Biochemist: An arginine stands out on our target, a DUF952 domain-containing protein, because both chains of the antibody Fv converge on it. Here are the sequences.

Target: MLIFKIFRRSEWDDFRRAGATAGAPVDLADGYIHFSTAAQVAETAAKHFTAESDLVLVAIDPDRAGPDLKWEPSRGEQLFPHLYRRLTLDDVVWDKSLPLGATGHIFPEGLW

Starting Fv: VH: QVQLVQSGAEVKKPGASVKVSCKASGYTFTHHQINWVRQAPGQGLEWMGEIDIYRGSAYYDEKFQGRVTMTRDTSISTAYMELSRLRSDDTAVYYCARASPHSILNFAYWGQGTTVTVSS VL: DIQMTQSPSFLSASVGDRVTITCRASQSIYQALAWYQQKPEKAPKRLIYKASTLSSGVPSRFSGSGSGTEFTLTISSLQPEDFATYYCQQYASVTWTFGQGTKLEIK

In silico complex, binder last:
């Protein structure tokens, strides 16, 4: 099962240009890169990206991330995947636009 | 406790290469990255790159791209930094460093340093 | 690259003084800043990370503050063992850069 990160377009463009990223502003503040599971990502979009357009949904494979990926409690006491290293383009399985629809963001079919 | 022990001092001529080793102990070597930082005499600190020990891949500062190679041998818990086509301005102390578990991307643990002198 | 500029580059002070060293980033680094102390011929020692979090074993007379582009390291009552060179380091981008250093010497 893949895990997901939502980037703003400028953050994604910076990541592609550099080949790596230390994370979004919240990741820099917390000291690790936040990810969401398929079950978590819609709530992440609704809570933290409300009404934002021009987003990019990025998928990575947790089985290939190595020991720097840790599952830790976050909002609501659920375990969330946290990456304790920079994210590189070699980690990325795919990227897709995450458009804003009338009732929220429109996720790709078959995130599982 | 976490220890990073580096190889001894080296004297090289311009155009040569140097390979500095960093032997890690006191932790699971594959669970942490190793960074390399150098310091020219009387100068500040300069980050060179990072190797992901588990994956074996490295990310280099642009200044060193094409001249630096970072590798590791997990069987002996040792990281390596090789710098080629040496110039006199590569004379520096070279450090390996590791982050703490509580804050990645900054350096809680440092090796003792390896002096590399490049002279004709 | 994110440029880190420290001021002053050199500081002369007496034991017991309050000392402040500043570090400016060329763009926002949020709180992704660490401070290091380095004595001659020794490896750097991390004092502070996340702008204001004291590393284990660091005396409470050291403190850090700031976010965004402006950061300070403060030593509230300077001790003889505090004479050293101090460096800030940003870790907000993929390439990590250090300030040029502040050498703190006894007056």
């Amino acid at each position: 099962m893949l895990i997901f990160k939502i980037f703003r377009r400028s953050e994604w463009d910076d990541f592609r240009r550099a080949g790596a990223t230390a994370g979004a502003p919240v990741d820099l503040a917390d000291g690790y890169i936040h990810f969401s599971t398929a079950a978590q990502v819609a709530e992440t979009a609704a809570k933290h990206f409300t009404a934002e357009s021009d987003l990019v949904l990025v998928a990575i494979d947790p089985d290939r991330a190595g020991p720097d990926l840790k599952w830790e409690p976050s909002r609501g006491e659920q375990l969330f995947p946290h990456l304790y290293r920079r994210l590189t383009l070699d980690d990325v399985v795919w990227d897709k636009s995450l458009p804003l629809g009338a009732t929220g963001h429109i996720f790709p079919e078959g995130l599982w | 406790q976490v220890q990073l022990v580096q190889s001894g001092a080296e004297v090289k001529k311009p155009g040569a290469s140097v390979k500095v080793s960093c032997k890690a102990s006191g932790y699971t070597f594959t669970h942490h990255q190793i960074n390399w930082v150098r310091q020219a005499p009387g100068q500040g600190l300069e980050w060179m790159g990072e190797i992901d020990i588990y994956r074996g891949s490295a990310y280099y500062d642009e200044k060193f791209q094409g001249r630096v190679t970072m590798t590791r041998d997990t069987s002996i818990s040792t990281a390596y930094m090789e710098l080629s086509r040496l110039r006199s301005d590569d004379t520096a102390v070279y450090y390996c460093a590791r982050a703490s578990p509580h804050s990645i991307l900054n350096f809680a643990y440092w090796g003792q340093g390896t002096t590399v002198t490049v002279s004709s | 690259d994110i440029q880190m500029t420290q001021s002053p580059s050199f500081l002369s002070a007496s034991v017991g003084d309050r000392v402040t060293i500043t570090c400016r980033a060329s763009q926002s680094i949020y709180q992704a800043l660490a401070w290091y102390q380095q004595k001659p011929e020794k490896a750097p020692k991390r004092l502070i990370y996340k702008a204001s979090t004291l590393s284990s074993g660091v005396p409470s007379r050291f403190s850090g503050s700031g976010s965004g582009t402006e950061f300070t390291l403060t030593i509230s009552s300077l001790q003889p063992e505090d004479f050293a060179t101090y460096y800030c380091q940003q870790y907000a981008s993929v390439t990590w850069t250090f300030g040029q250093g502040t050498k703190l010497e006894i007056k």

Structural biologist: That is target R86. Numbering runs sequentially along each chain; binder residues carry VH or VL, and all others are the target's. These structures and outcomes are computed, so experiments might show something different.

Biochemist: VH I104, in CDR-H3, rests against target G31, Y84 and R85. What does VH I104F do?

Structural biologist: It is predicted to boost binding greatly, and this mutant becomes the parent for comparison. The phenylalanine keeps those contacts, adds A22, Y32, I33 and R86, and forms a backbone-to-backbone hydrogen bond with G31. VH Q33 gains a bond to the Y84 backbone, while VL K50 loses one to the D30 backbone. The broad ring probably fills a pocket that isoleucine leaves partly empty.

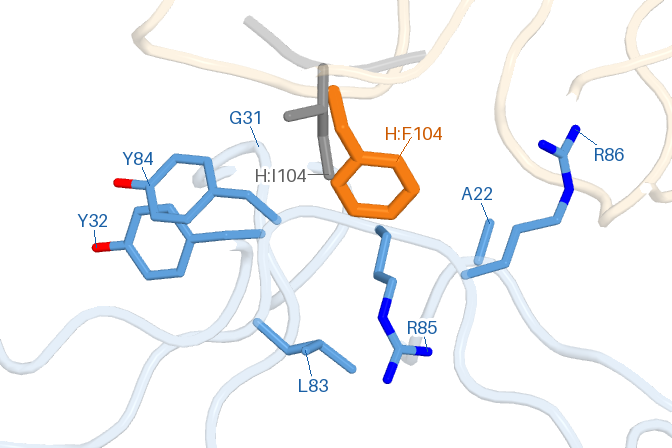
VH I104F, with the old side chain gray, the new one orange, and target A22, G31, Y32 and L83 through R86 blue. Dashes in these pictures mark polar contacts in a single prediction; the text follows the consensus of the predictions, so the two can differ.

Biochemist: In CDR-H2, VH R55 lies against target R85 and forms a salt bridge with D91. What about VH R55T?

Structural biologist: That mutant is predicted to bind worse. Threonine makes no lasting target contact, and VH D52 loses its salt bridge to R85. A short, neutral side chain presumably cannot replace the pairing with D91.

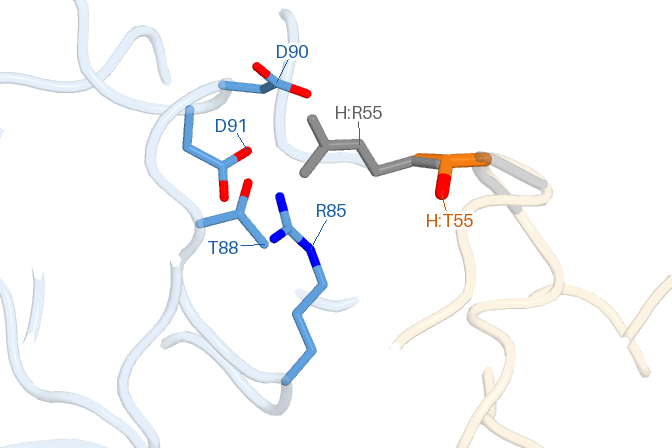
VH R55T with target R85, T88, D90 and D91.

Biochemist: VH E50, also in CDR-H2, makes a salt bridge with target R86. Suppose the charge is reversed, with VH E50R?

Structural biologist: The calculation strongly disfavors it. The arginine still touches R86, but puts positive charge beside positive charge, and VH Q33 loses its hydrogen bonds to D68 and Y84. Turning attraction into repulsion is the likely cost.

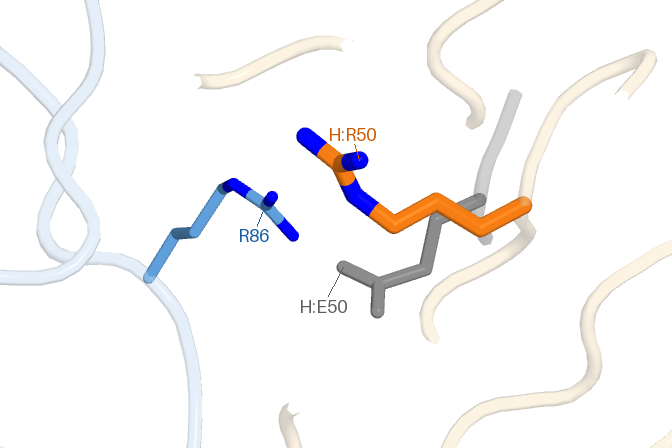
VH E50R with target R86.

Biochemist: And histidine facing that same arginine, VH E50H?

Structural biologist: It too is predicted to be strongly deleterious. Histidine touches R86 and hydrogen-bonds to it, but neighboring contacts with R85 and A18 disappear. Together, these swaps suggest that R86 needs a negative partner here.

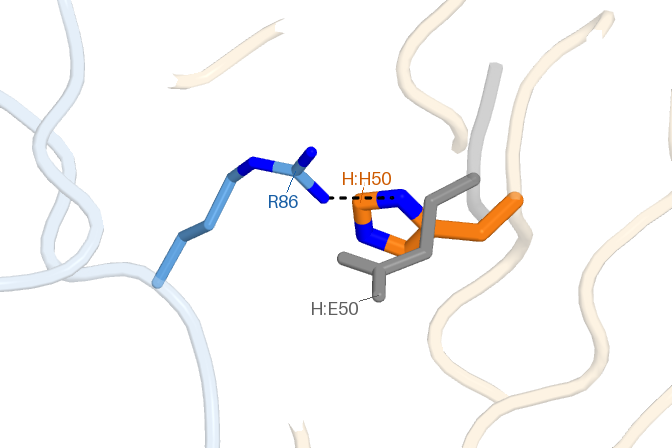
VH E50H with target R86.

Biochemist: VH Y54 in CDR-H2 covers target G66 and P67, while VL S93 in CDR-L3 grazes A22. How does VH Y54M with VL S93T fare?

Structural biologist: The pair is predicted to diminish binding. Methionine retains only P67, threonine still just brushes A22, and VH Q33 loses its Y84 bond. A flat ring may suit the glycine-proline surface, but neither swap can be blamed alone.

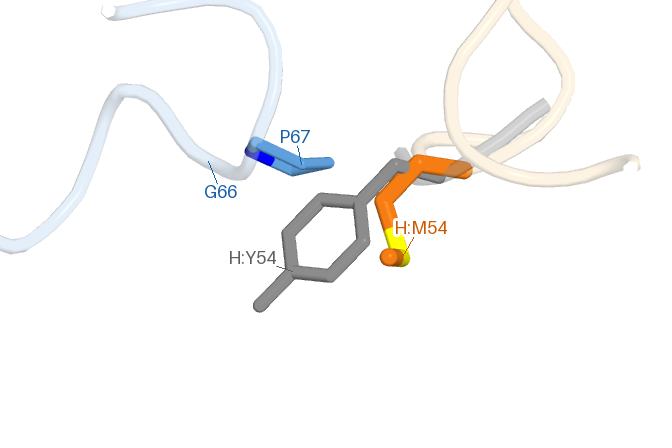
VH Y54M with target G66 and P67.

Biochemist: VH H102 in CDR-H3 only skims target D30, G31, Y32 and Y84. What happens with VH H102N?

Structural biologist: The swap is predicted to be neutral, so the parent stays. Asparagine skims the same residues, suggesting that this side chain contributes little.

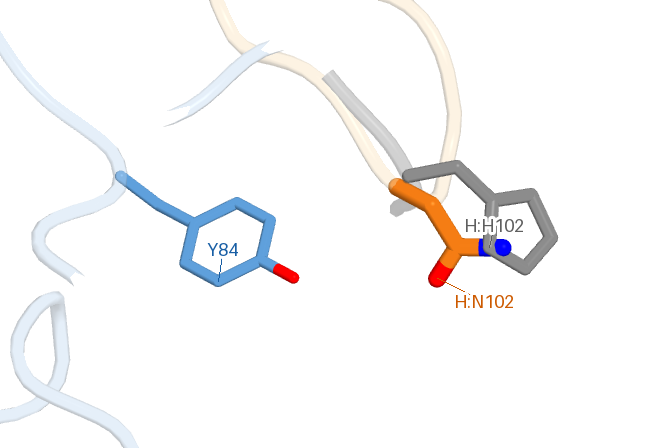
VH H102N with target Y84.

Biochemist: In CDR-H1, VH Q33 touches target R85 and hydrogen-bonds to D68 and the Y84 backbone. What of VH Q33R?

Structural biologist: It is disfavored by the calculation. Arginine gains a salt bridge with D68 but brings its charge close to R85, which loses its bridge to VH D52 and its packing with VH R55. On this patch of mixed charge, neutral glutamine seems easier to accommodate.

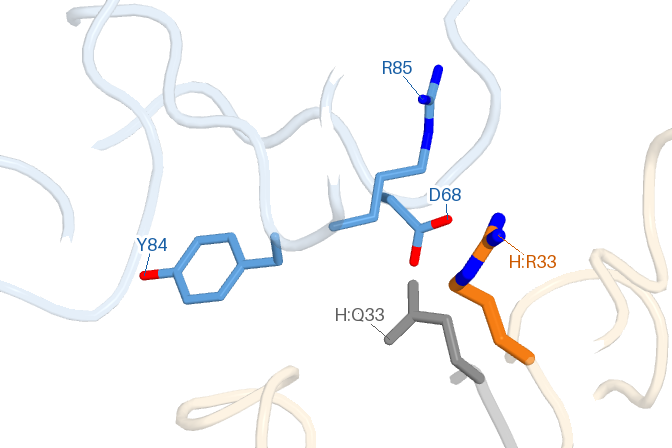
VH Q33R with target D68, Y84 and R85.

Biochemist: VL A32, in CDR-L1, sits against target L28. Does VL A32I change anything?

Structural biologist: It is predicted to bind about as well as the parent and is not kept. Isoleucine reaches A29 as well as L28, so there appears to be room, though the added contact brings no evident benefit.

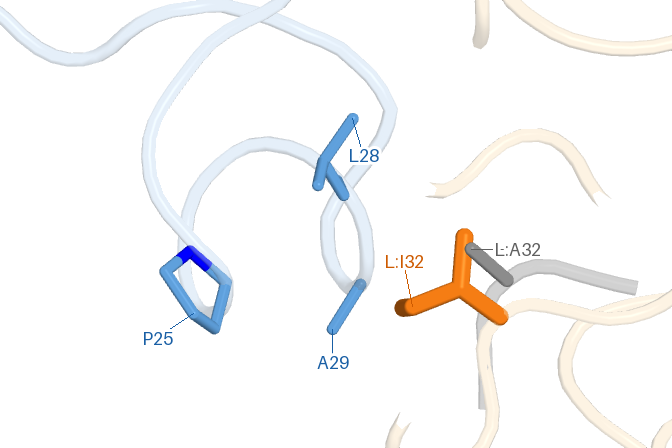
VL A32I with target P25, L28 and A29.

Biochemist: VL A92 in CDR-L3 hardly reaches that same leucine. What about VL A92M?

Structural biologist: This swap is predicted to be deleterious. Methionine settles against L28, while VH E50 loses some packing with R86. The contacts do not clearly explain the result, though the longer side chain may crowd the site.

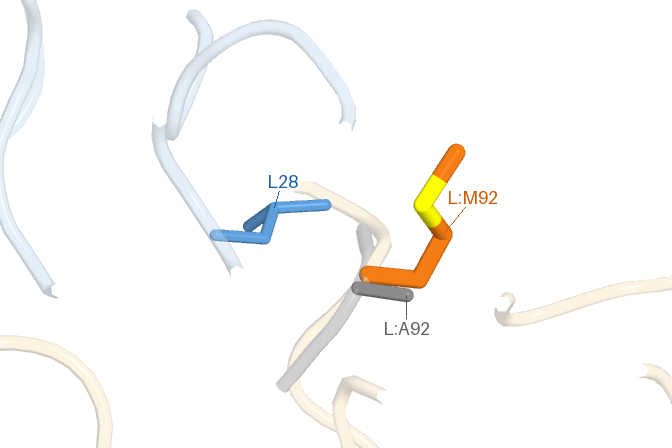
VL A92M with target L28.

Biochemist: In the same loop, VL W96 leans on target R86. How does VL W96D come out?

Structural biologist: It is predicted to bind worse. Aspartate forms a salt bridge with R86, and VH L105 gains contact with A22 and R86, but VH Y59 loses its packing on R86 and VH S103 on G31. Since VH E50 already offers a countercharge, an aromatic face may be worth more than another acid.

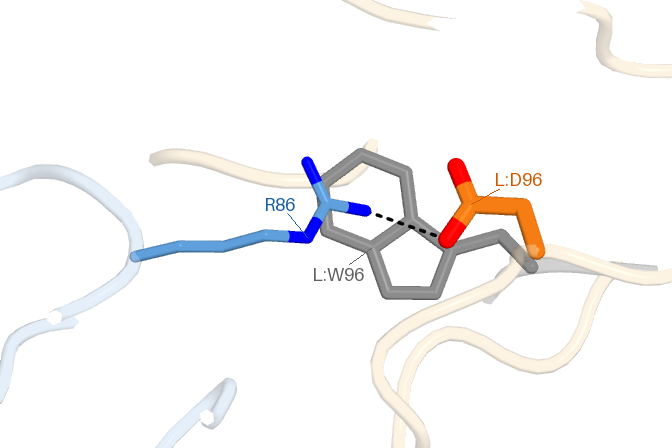
VL W96D with target R86.

Biochemist: VH Y59 in CDR-H2 contacts target A20 and R86 and hydrogen-bonds to the A18 backbone. And VH Y59M?

Structural biologist: The predicted effect is neutral, and tyrosine stays. Methionine keeps only R86, which also loses packing from VH W47 and VH E50. Why these losses cost so little is unclear from the contacts.

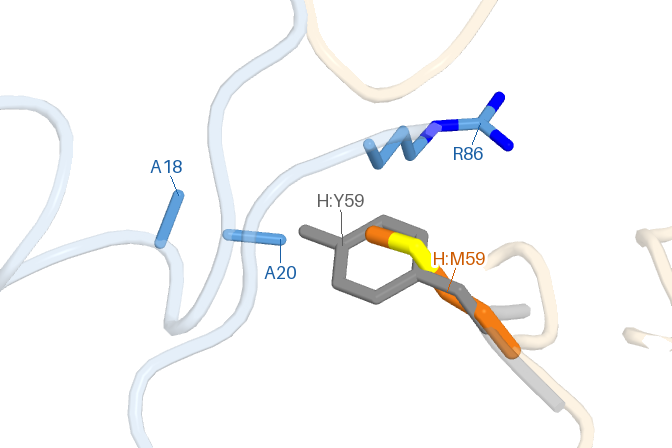
VH Y59M with target A18, A20 and R86.

Biochemist: Back at VH R55, the partner of target D91, what does VH R55Y do?

Structural biologist: It is predicted to diminish binding. Tyrosine hydrogen-bonds to the R64 backbone but gives up D91 and R85. As with threonine, the missing salt bridge is a plausible cause.

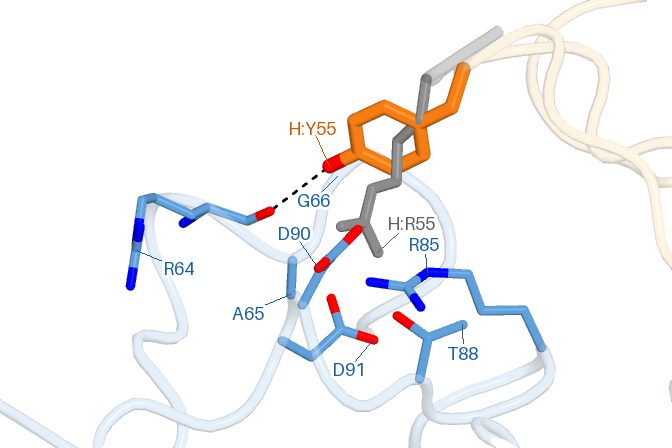
VH R55Y with target residues including R64, R85 and D91.

Biochemist: And VH H102Y, where histidine brushes target Y84 and D30 through Y32?

Structural biologist: The calculation neither favors nor disfavors it, so histidine remains. Tyrosine makes the same glancing contacts. With smaller and larger replacements both tolerated, this position looks peripheral.

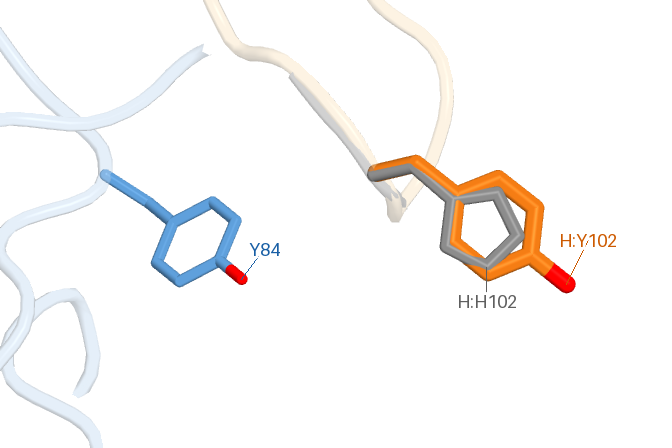
VH H102Y with target Y84.

Biochemist: VH D52 in CDR-H2 forms a salt bridge with target R85 and sits near D68. What happens with VH D52I?

Structural biologist: This mutant is predicted to bind better and becomes the parent, keeping VH I104F. Isoleucine lies against R85, although VH Q33 loses its D68 bond and VH R55 its R85 packing. Nonpolar contact and relief from repulsion with D68 probably outweigh the lost bridge.

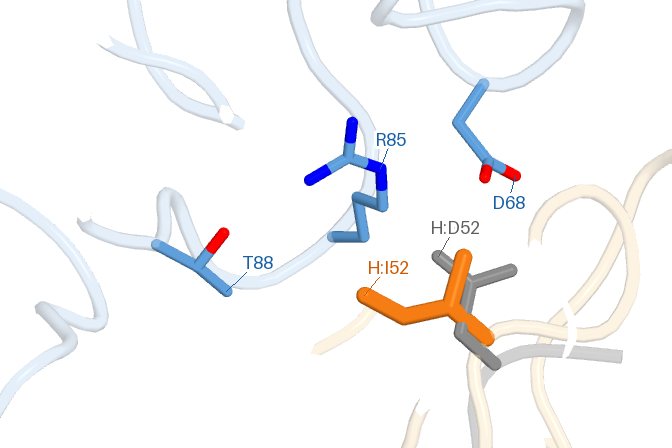
VH D52I with target D68, R85 and T88.

Biochemist: What about VL A92W, at the alanine just within reach of target L28?

Structural biologist: It is predicted to bind far worse than the new parent. Tryptophan contacts P25 and L28, but VL Y30 loses P25, VL A32 loses L28, and VH Y59 loses its A18 bond. The ring seems to displace its neighbors, which fits crowding as the explanation for methionine too.

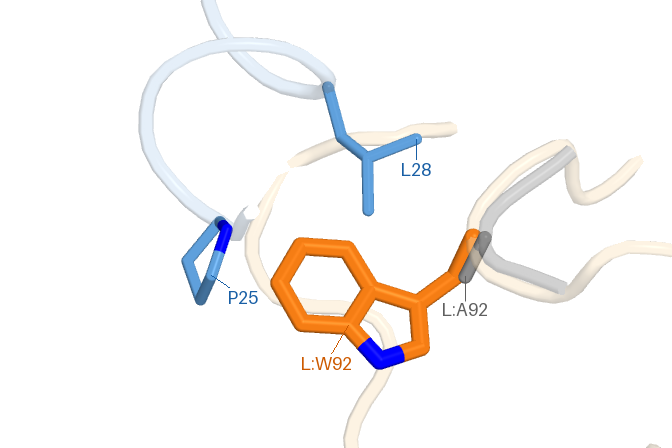
VL A92W with target P25 and L28.

Biochemist: VH N35 in CDR-H1 grazes target R86, and VL K50 in CDR-L2 rests on A29. How do VH N35M and VL K50F do together?

Structural biologist: They are disfavored by the calculation. Methionine has no stable target contact, phenylalanine touches L28 and A29, and VH Q33 trades its Y84 bond for one with D68. Either polar residue might be missed; this mutant cannot tell us which.

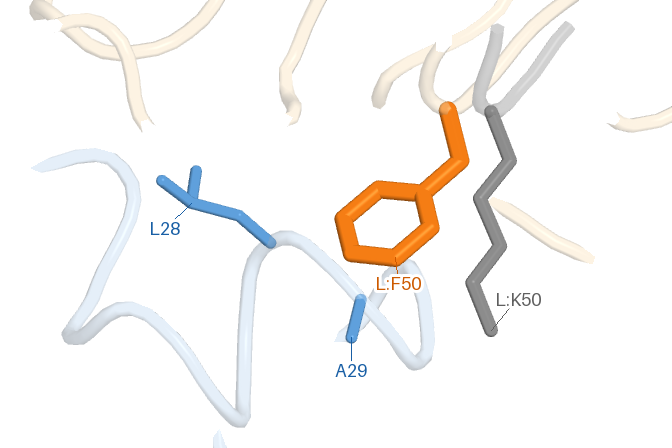
VL K50F with target L28 and A29.

Biochemist: In CDR-H3, VH P101 lightly touches target K70 and Y84, while VH N106 has no consistent target contact. What about VH P101D with VH N106H?

Structural biologist: The combination is predicted to be beneficial, and both swaps are kept. Aspartate only brushes the same residues and histidine makes no lasting contact, so the contacts leave the gain unexplained. Attraction toward K70 or altered loop flexibility is possible, but neither swap earns separate credit.

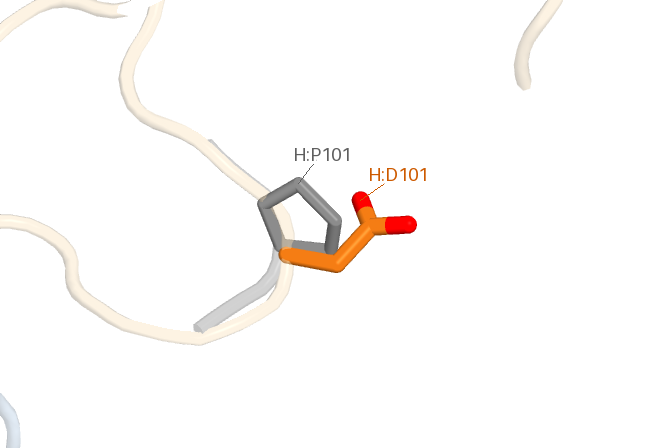
VH P101D, with no target residue close enough to be drawn.

Biochemist: Which design comes out best overall?

Structural biologist: The one carrying VH D52I, VH P101D, VH I104F and VH N106H. It is predicted to bind far better than the start, and its interface is modelled with confidence.

Final Fv: VH: QVQLVQSGAEVKKPGASVKVSCKASGYTFTHHQINWVRQAPGQGLEWMGEIIIYRGSAYYDEKFQGRVTMTRDTSISTAYMELSRLRSDDTAVYYCARASDHSFLHFAYWGQGTTVTVSS VL: DIQMTQSPSFLSASVGDRVTITCRASQSIYQALAWYQQKPEKAPKRLIYKASTLSSGVPSRFSGSGSGTEFTLTISSLQPEDFATYYCQQYASVTWTFGQGTKLEIK

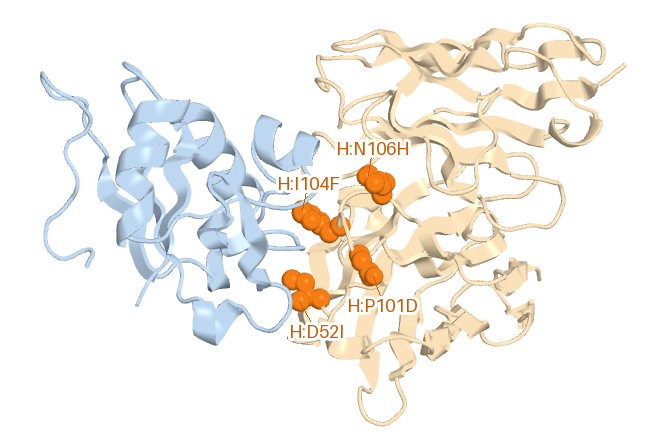
The whole final complex, with the target pale blue, the binder pale orange, and side chains that differ from the start as orange spheres.

Biochemist: So what does this target want from a binder?

Structural biologist: The predictions favor an aromatic ring at VH 104, reaching between target G31 to I33 and Y84 to R86. Around R86, they favor an acid at VH 50 and tryptophan at VL 96. Near R85 and D68, they prefer uncharged partners, glutamine at VH 33 and isoleucine at VH 52, with arginine at VH 55 reaching D91. VH D101 and VH H106 are supported only as a pair.

VH 59, VH 102 and VL 32 tolerate the swaps tried. The calculation argues against bulk at VL 92, arginine at VH 33 or VH 50, and giving up the salt bridges to R86 and D91.